Fitting an antibody to a lysine-bearing helix on an ABM domain

A lysine asks for two kinds of partner: something nonpolar along its hydrocarbon stem and something polar at its charged tip. This site on an ABM domain-containing protein has neighboring lysines on a helix, with hydrophobic side chains beside them and acidic ones nearby. An antibody Fv has to accommodate that mixture in one surface.

The target sequence is: MILEVAVLDVIAGRTPQFEINFNMAKKLISSIEGFADLQLQRCLEQPNRYILLVNWDTLESHTTGFRQSAVYQEWKKLLHEFYNPFPVVQHYELINEA

The starting Fv is: VH: QVQLQQSGAELVKPGASVKLSCKASGYTFTGFFMYWVKQRPGQGLEWIGEIYPGDGLTNFNEKFKSKATLTVDKSSSTAYMQLSSLTSEDSAVYYCTRGLFFRYWGQGTLVTVSA VL: DIQMTQSPASLSVSVGETVTITCRASENISSLFAWYQQKQGKSPQLLVYAASKLADGVPSRFSGSGSGTQYSLKINSLQSEDFGSYYCQHNLLNTVTFGGGTKLEIK

Modelled complex:
């Protein structure tokens, strides 16, 4: 299980449409083999900032399976216009939990 | 191994309601959209609607908005479809299927509406 | 709404023949396009997804192609187990549309 983390800075005034488009985008990313689940959370201190958390079976499920798919092209069409700046994406492995 | 196990055949009277179930196993139930499909005898496939079990988000074919209600029980990994005000037009096999490309299908539930 | 016109509606052919089934959309659609096979009395099974990718376990005699408004399923060297019904499908994310189906019968 690998955690994808992306902080999304959405263009001011565009957050309602971003959230509508994200409901459609969930269908795209959840169709990929190795997808497990996701959360989209909004920052309380900065209302145009979100964090996207995605659990994948393997790193390659995201970096190859999703990123190189035709489905990813539709994801970009739905979401990429809202970002300023474009997010940095990082991956984490679980070290500890309680 | 992803499996979708649907409830058994139903024989019901016009005007009644019926609730069909689809029990999921072999994957994280809350992570994937569940779709429902209708097929009348000798006819094609018709999309009814979908639900995201993670947050309960639904979307419907306009034709079925007043006919079908979609719910889930996260604790039992089970999706439900209730069909209301049944008529002979509702006599069909109903399928549940998972994911954007409908890769995994339940076995279908036959609903027969008979006076 | 996008209309999907699938043709032919039925086809009578012999084992060993090559078959092409087509679907035409009323508007340009994306590669979120699939083909299903349904044998009598059974659930549909995915054959092709993303317009041209073969689902796991599907024989290589099946192939999908197309873009925009026109999509095709080709079955080379038809086998006896290939008889049944075939459906195209497009997912617009807010709407799912099936073609009317093609019944493939033994000549």
């Amino acid at each position: 299980m690998i955690l994808e983390v992306a902080v999304l800075d959405v263009i001011a005034g565009r957050t309602p449409q971003f959230e509508i488009n994200f409901n459609m985008a969930k269908k795209l990313i959840s169709s990929i083999e190795g997808f497990a689940d996701l959360q989209l959370q909004r920052c309380l201190e900065q209302p145009n900032r979100y964090i996207l958390l995605v659990n994948w079976d393997t790193l390659e499920s995201h970096t190859t399976g999703f990123r190189q798919s035709a489905v990813y092209q539709e994801w970009k069409k739905l979401l990429h216009e809202f970002y300023n700046p474009f997010p940095v994406v990082q991956h984490y492995e679980l070290i500890n939990e309680a | 191994q992803v499996q979708l196990q649907q409830s058994g055949a139903e024989l019901v009277k016009p005007g009644a309601s019926v609730k069909l179930s689809c029990k999921a196993s072999g994957y994280t139930f809350t992570g994937f959209f569940m779709y429902w499909v209708k097929q009348r005898p000798g006819q094609g496939l018709e999309w009814i609607g979908e639900i995201y079990p993670g947050d309960g988000l639904t979307n419907f074919n306009e034709k079925f908005k007043s006919k079908a209600t979609l719910t889930v029980d996260k604790s039992s990994s089970t999706a439900y479809m209730q069909l209301s005000s049944l008529t002979s037009e509702d006599s069909a096999v109903y399928y549940c299927t998972r994911g954007l490309f409908f890769r995994y299908w339940g076995q279908g539930t036959l609903v027969t509406v008979s006076a | 709404d996008i209309q999907m016109t699938q043709s032919p509606a039925s086809l009578s052919v012999s084992v060993g023949e090559t078959v092409t089934i087509t679907c035409r959309a009323s508007e340009n659609i994306s590669s979120l396009f699939a083909w299903y096979q349904q044998k009598q009395g059974k659930s549909p099974q995915l054959l092709v997804y993303a317009a041209s990718k073969l689902a796991d376990g599907v024989p290589s005699r099946f192939s999908g192609s197309g873009s925009g408004t026109q999509y095709s399923l080709k079955i080379n060297s038809l086998q006896s187990e290939d008889f049944g019904s075939y459906y195209c499908q497009h997912n617009l994310l807010n709407t799912v549309t099936f073609g009317g189906g093609t019944k493939l019968e033994i000549k």

All structures and binding effects here are predicted by computer, not measured at the bench. H: and L: mark the antibody's heavy and light chains, each numbered sequentially, and residues without a prefix belong to the target.

At the start, H:F33 lies against K26 and K27, and H:Y52 against K26. H:D55 forms a salt bridge with K26, and H:E50 with K27. H:L100 and L:L93 meet the hydrophobic part of the helix, while H:F32 rests on S30 and F35. This is the first working design, against which each step is judged until something replaces it.

The first step, H:Y52→I with L:L93→Q, is computed to be strongly unfavorable. Besides the tyrosine's contact with K26, it puts at risk a leucine that nestles against M24, K27 and L28. No reliable bound structure emerges, so the new contacts are unknown, though shedding an aromatic ring and making a nonpolar contact polar could both hurt.

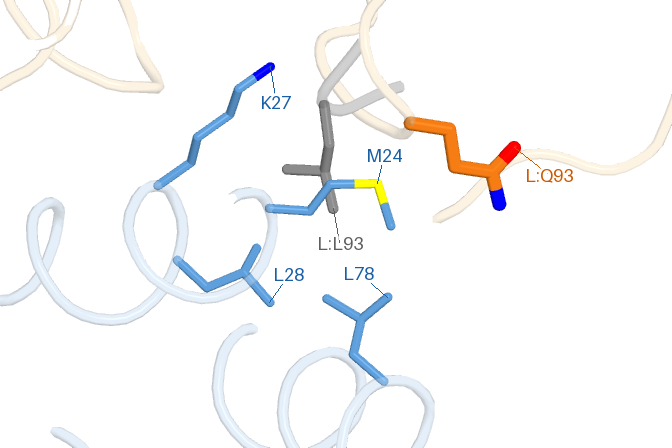
L:L93→Q beside M24, K27, L28 and L78, with the old side chain gray, the new one orange and target residues blue. Throughout, dashed lines are the polar contacts of just the one model drawn; the description keeps to bonds found in a majority of the models.

Pairing H:F33→Y with L:S30→W is also computed to be very unfavorable. The ring that lies on both lysines gains a hydroxyl, and a serine that only grazes E74 becomes much bulkier. Either might crowd the interface, but the complex is too uncertain to tell.

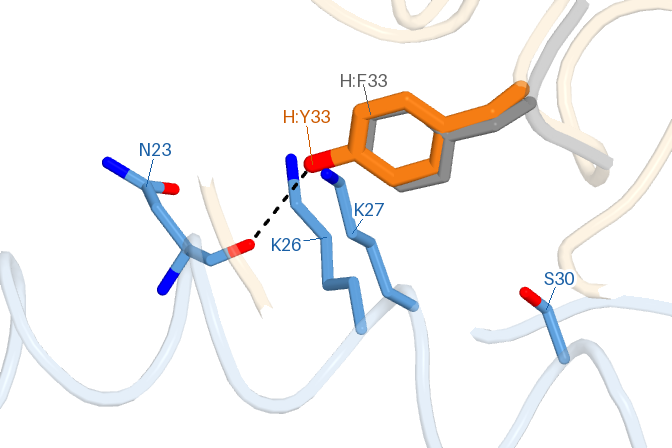
H:F33→Y near N23, K26, K27 and S30.

Next come H:T28→Y and L:S30→K, computed to be unfavorable by a wide margin. The original residues sit at the rim, H:T28 brushing A36 and D37 and L:S30 brushing E74. A lysine might seem a natural partner for E74, but the antibody docks differently, leaving L:K30 loosely near M24 and L28, and H:Y28 near Y83.

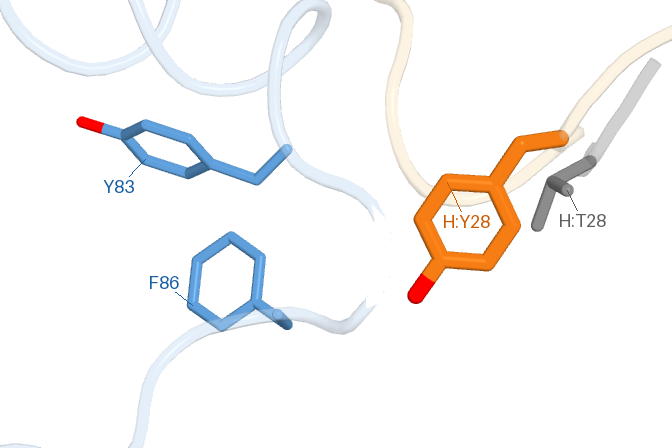
H:T28→Y near Y83 and F86, with the old binder laid onto the new pose.

For H:F33→L with H:Y52→N, the computed effect is again strongly unfavorable. Both rings that lie against K26 disappear, and the model finds no convincing placement. Flat aromatic faces probably support lysine stems in a way these smaller side chains cannot.

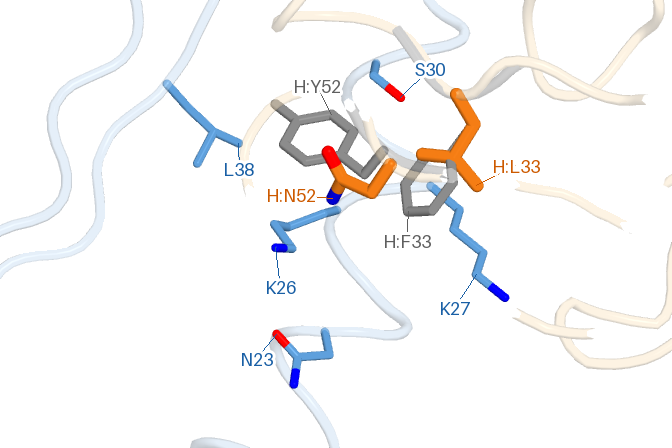
H:F33→L and H:Y52→N around N23, K26, K27, S30 and L38.

H:Y35→A with H:L100→Y is computed to be unfavorable. The alanine gives up a faint contact with K27, while H:Y100 keeps L28 and S31 and adds K27. Nearby, L:L93 trades K27 for L78, H:F101 reaches S31 and L:L32 reaches V71. The added contacts do not explain the result, and the missing H:Y35 ring may be a cost they conceal.

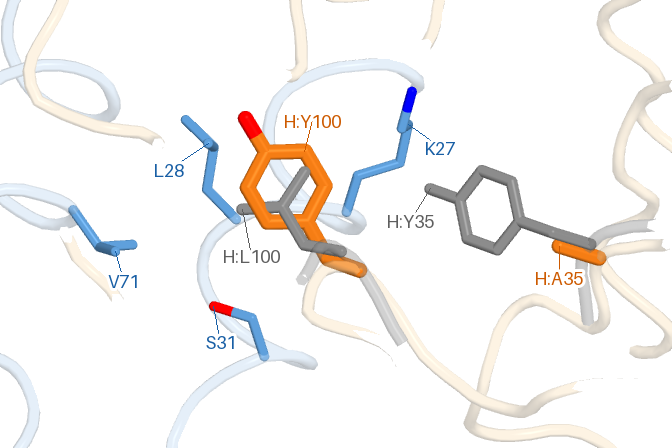
H:L100→Y and H:Y35→A with K27, L28, S31 and V71.

The combination of H:F33→E and H:Y35→W is computed to be unfavorable too. H:E33 still meets K27 but forms no salt bridge and loses K26. H:W35 has no lasting contact, and H:L57 slips off N23. Offering the lysines another acid seems a poor substitute for the ring, though the tryptophan may share the blame.

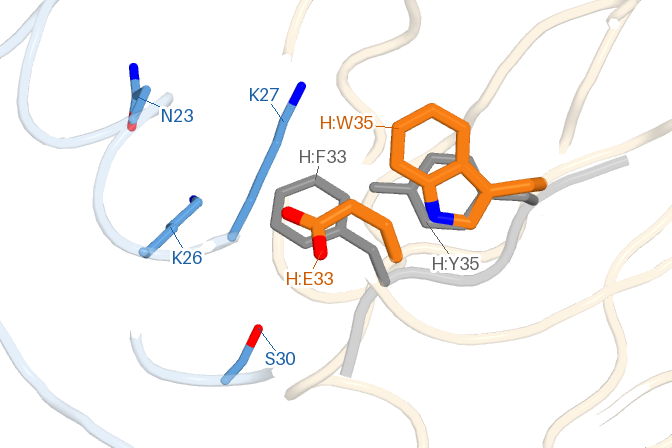
H:F33→E and H:Y35→W near N23, K26, K27 and S30.

H:M34→I together with H:F102→M is computed to be favorable, and both mutations enter the working design. Neither position holds a steady contact with the target before or after. They might adjust how the first and third heavy-chain loops are supported, but the contacts give no answer.

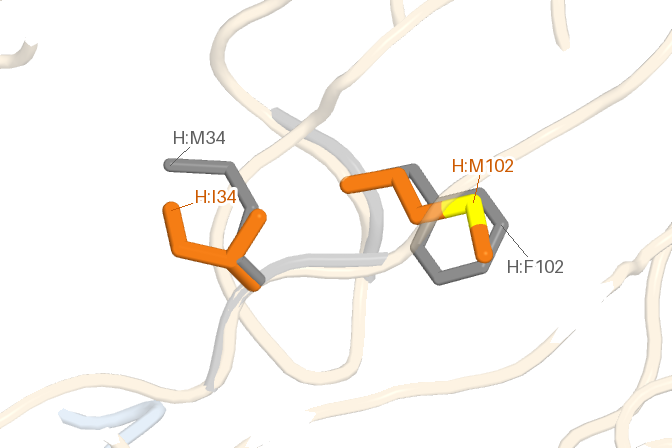
H:M34→I and H:F102→M, with no target residue close enough to draw.

On this new background, H:L100→S with L:S31→K is computed to be highly unfavorable. H:S100 replaces packing on S31 with a hydrogen bond to the K27 backbone, and L:K31 firms up a light touch on A70. L:N91 gains a hydrogen bond to K27 and L:S30 settles against E74. However, L:L93 loses K27 and L28, and L:L32 loses E74. The new bonds apparently fail to repay the lost packing.

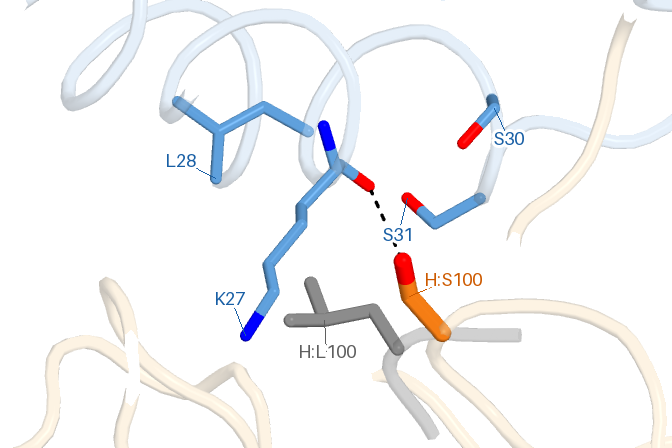
H:L100→S among K27, L28, S30 and S31.

A strongly unfavorable change is computed for H:F32→L with L:L93→T. H:L32 keeps S30 but no longer reaches F35. L:T93 retains M24 and its backbone hydrogen bond to K27, yet stops packing against K27 and L28. H:L100 and L:N91 pick up K27, and L:S30 picks up E74, but these gains seem unable to offset two smaller side chains.

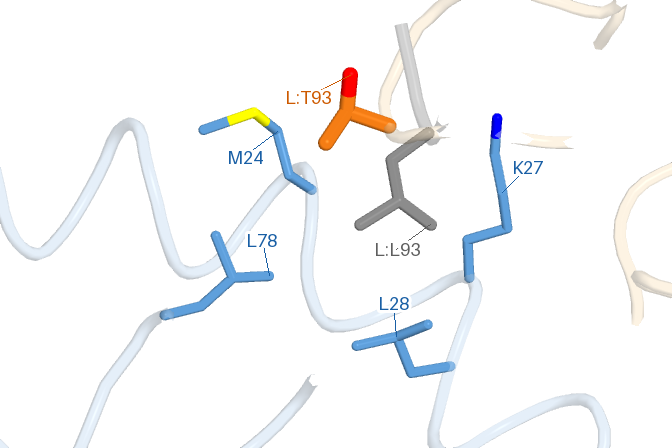
L:L93→T facing M24, K27, L28 and L78.

Trying H:G31→A with L:L93→G gives a result computed to be unfavorable. H:A31 turns glancing contacts with S30, F35, A36 and D37 into packing on D37. L:G93 keeps only the backbone hydrogen bond, and L:L32 moves from L28 to V71, while H:L100 gains K27 and L:S30 gains E74. The bare hydrophobic patch is a plausible cost. That glycine fares less badly than threonine may reflect their different partner mutations.

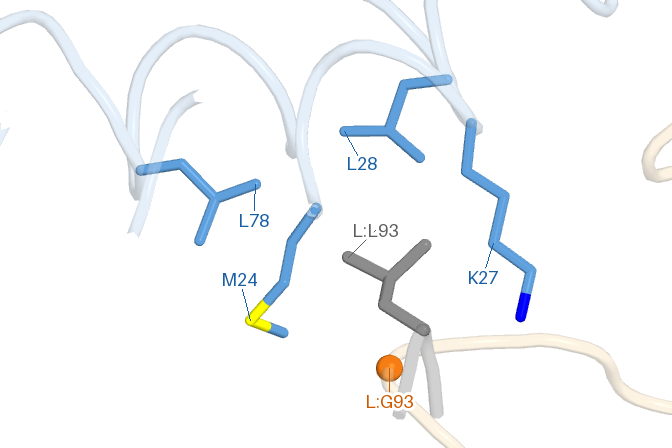
L:L93→G beside M24, K27, L28 and L78.

H:F32→P with H:D55→L is computed to be heavily unfavorable. It removes the ring on S30 and F35 along with the salt bridge to K26, and the antibody changes orientation. H:P32 now skims M24, while H:L55 lands on A70, V71 and E74. Either loss could have unseated it.

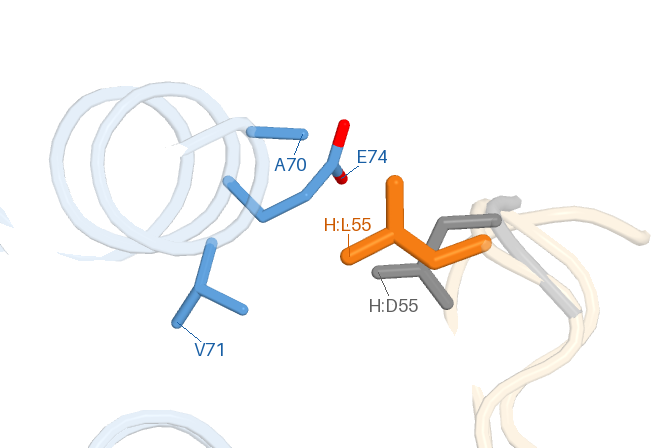
H:D55→L against A70, V71 and E74, with the old binder laid onto the new pose.

With H:Y35→Q and H:Y52→V, the design is computed to be far less favorable. The tyrosines that graze K27 and flank K26 are gone, and no dependable complex results. This has now followed isoleucine, asparagine and valine at H:52, which suggests its ring matters, although each came with another mutation.

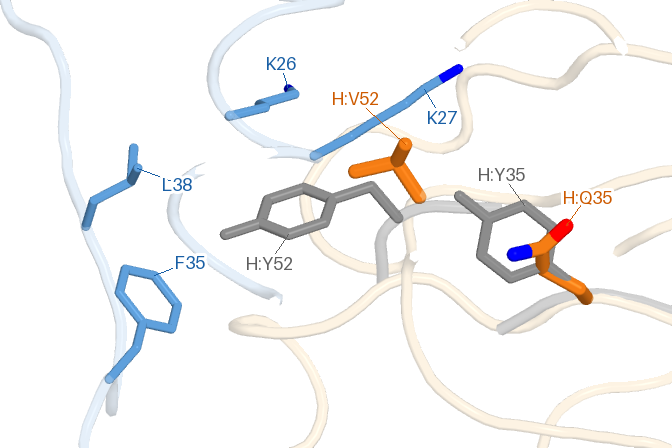
H:Y52→V and H:Y35→Q near K26, K27, F35 and L38.

H:F33→W plus L:L32→H is likewise computed to be sharply unfavorable. The ring over the lysines grows, and the leucine against L28 and E74 turns polar. The placement is again uncertain. Since larger, smaller and charged replacements at H:33 have all accompanied losses, phenylalanine may be a particularly close fit.

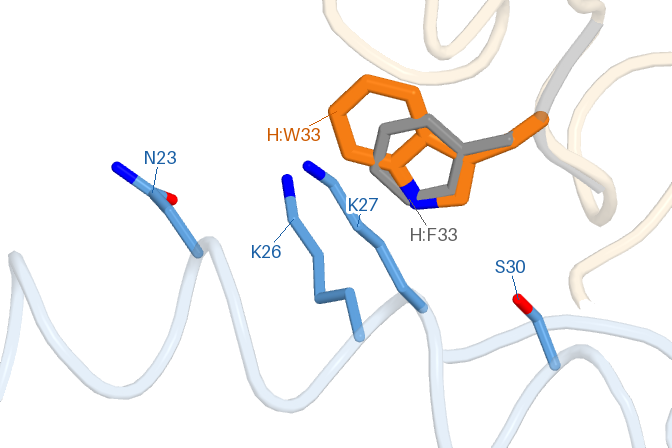
H:F33→W with N23, K26, K27 and S30, the variant laid onto the earlier design's pose.

H:G31→S with L:L92→K is computed to be favorable, so this pair joins the working design. H:S31 packs against D37, as alanine did, where glycine made only light contact. H:L100 shifts from S31 to K27. L:92 has no persistent target contact as either residue, and the contacts cannot say which mutation helps.

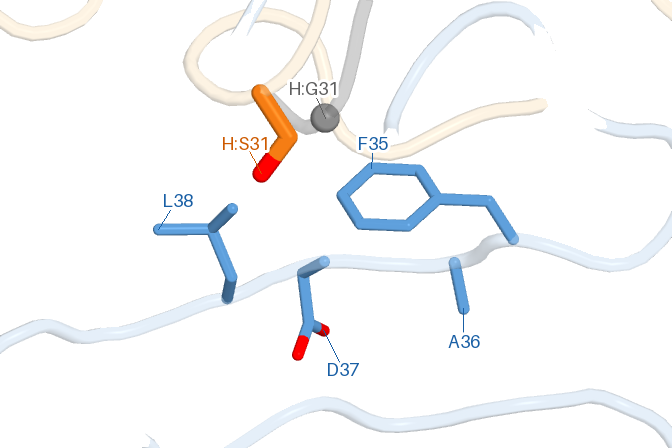
H:G31→S beside F35, A36, D37 and L38.

H:S31→G, which restores the glycine, together with H:F32→H is computed to be favorable, and both are kept. The phenylalanine packed on S30, F35 and A36. Histidine still lies against F35 and also hydrogen-bonds to the backbones of S30 and F35, so a ring with polar nitrogens appears to suit this helix-to-loop junction. H:G31 loosens its hold on D37, but H:T28 takes up that contact. H:R103 and H:Y104 now engage E33, the tyrosine through a hydrogen bond.

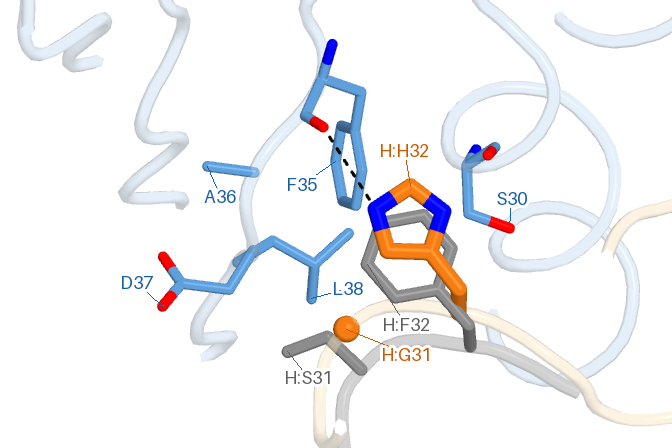
H:F32→H and H:S31→G with S30, F35, A36, D37 and L38.

This is the best design overall, with a confidently modelled interface and binding computed to be far more favorable than at the start. It carries H:F32→H, H:M34→I, H:F102→M and L:L92→K.

Its sequence is: VH: QVQLQQSGAELVKPGASVKLSCKASGYTFTGHFIYWVKQRPGQGLEWIGEIYPGDGLTNFNEKFKSKATLTVDKSSSTAYMQLSSLTSEDSAVYYCTRGLFMRYWGQGTLVTVSA VL: DIQMTQSPASLSVSVGETVTITCRASENISSLFAWYQQKQGKSPQLLVYAASKLADGVPSRFSGSGSGTQYSLKINSLQSEDFGSYYCQHNKLNTVTFGGGTKLEIK

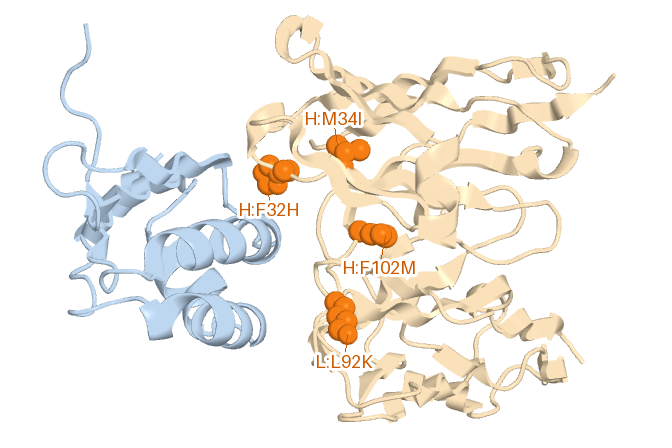
The final complex, with the target pale blue, the binder pale orange and side chains that differ from the start as orange spheres.

Because mutations always came in pairs, what this target wants from any one position remains an inference. The predictions favor aromatic faces along K26 and K27, from H:F33 and H:Y52, with the acids H:D55 and H:E50 at their tips. They favor leucines at L:93, H:100 and L:32 around M24 and L28, with H:F101 against S31 and V71. At the edge, they favor a hydrogen-bonding ring at H:32 for S30 and F35, and H:R103 and H:Y104 as salt-bridge and hydrogen-bond partners for E33. They argue against replacing the rings beside the lysines, including H:Y35, against shrinking those leucines or making them polar, and against adding bulk at L:30.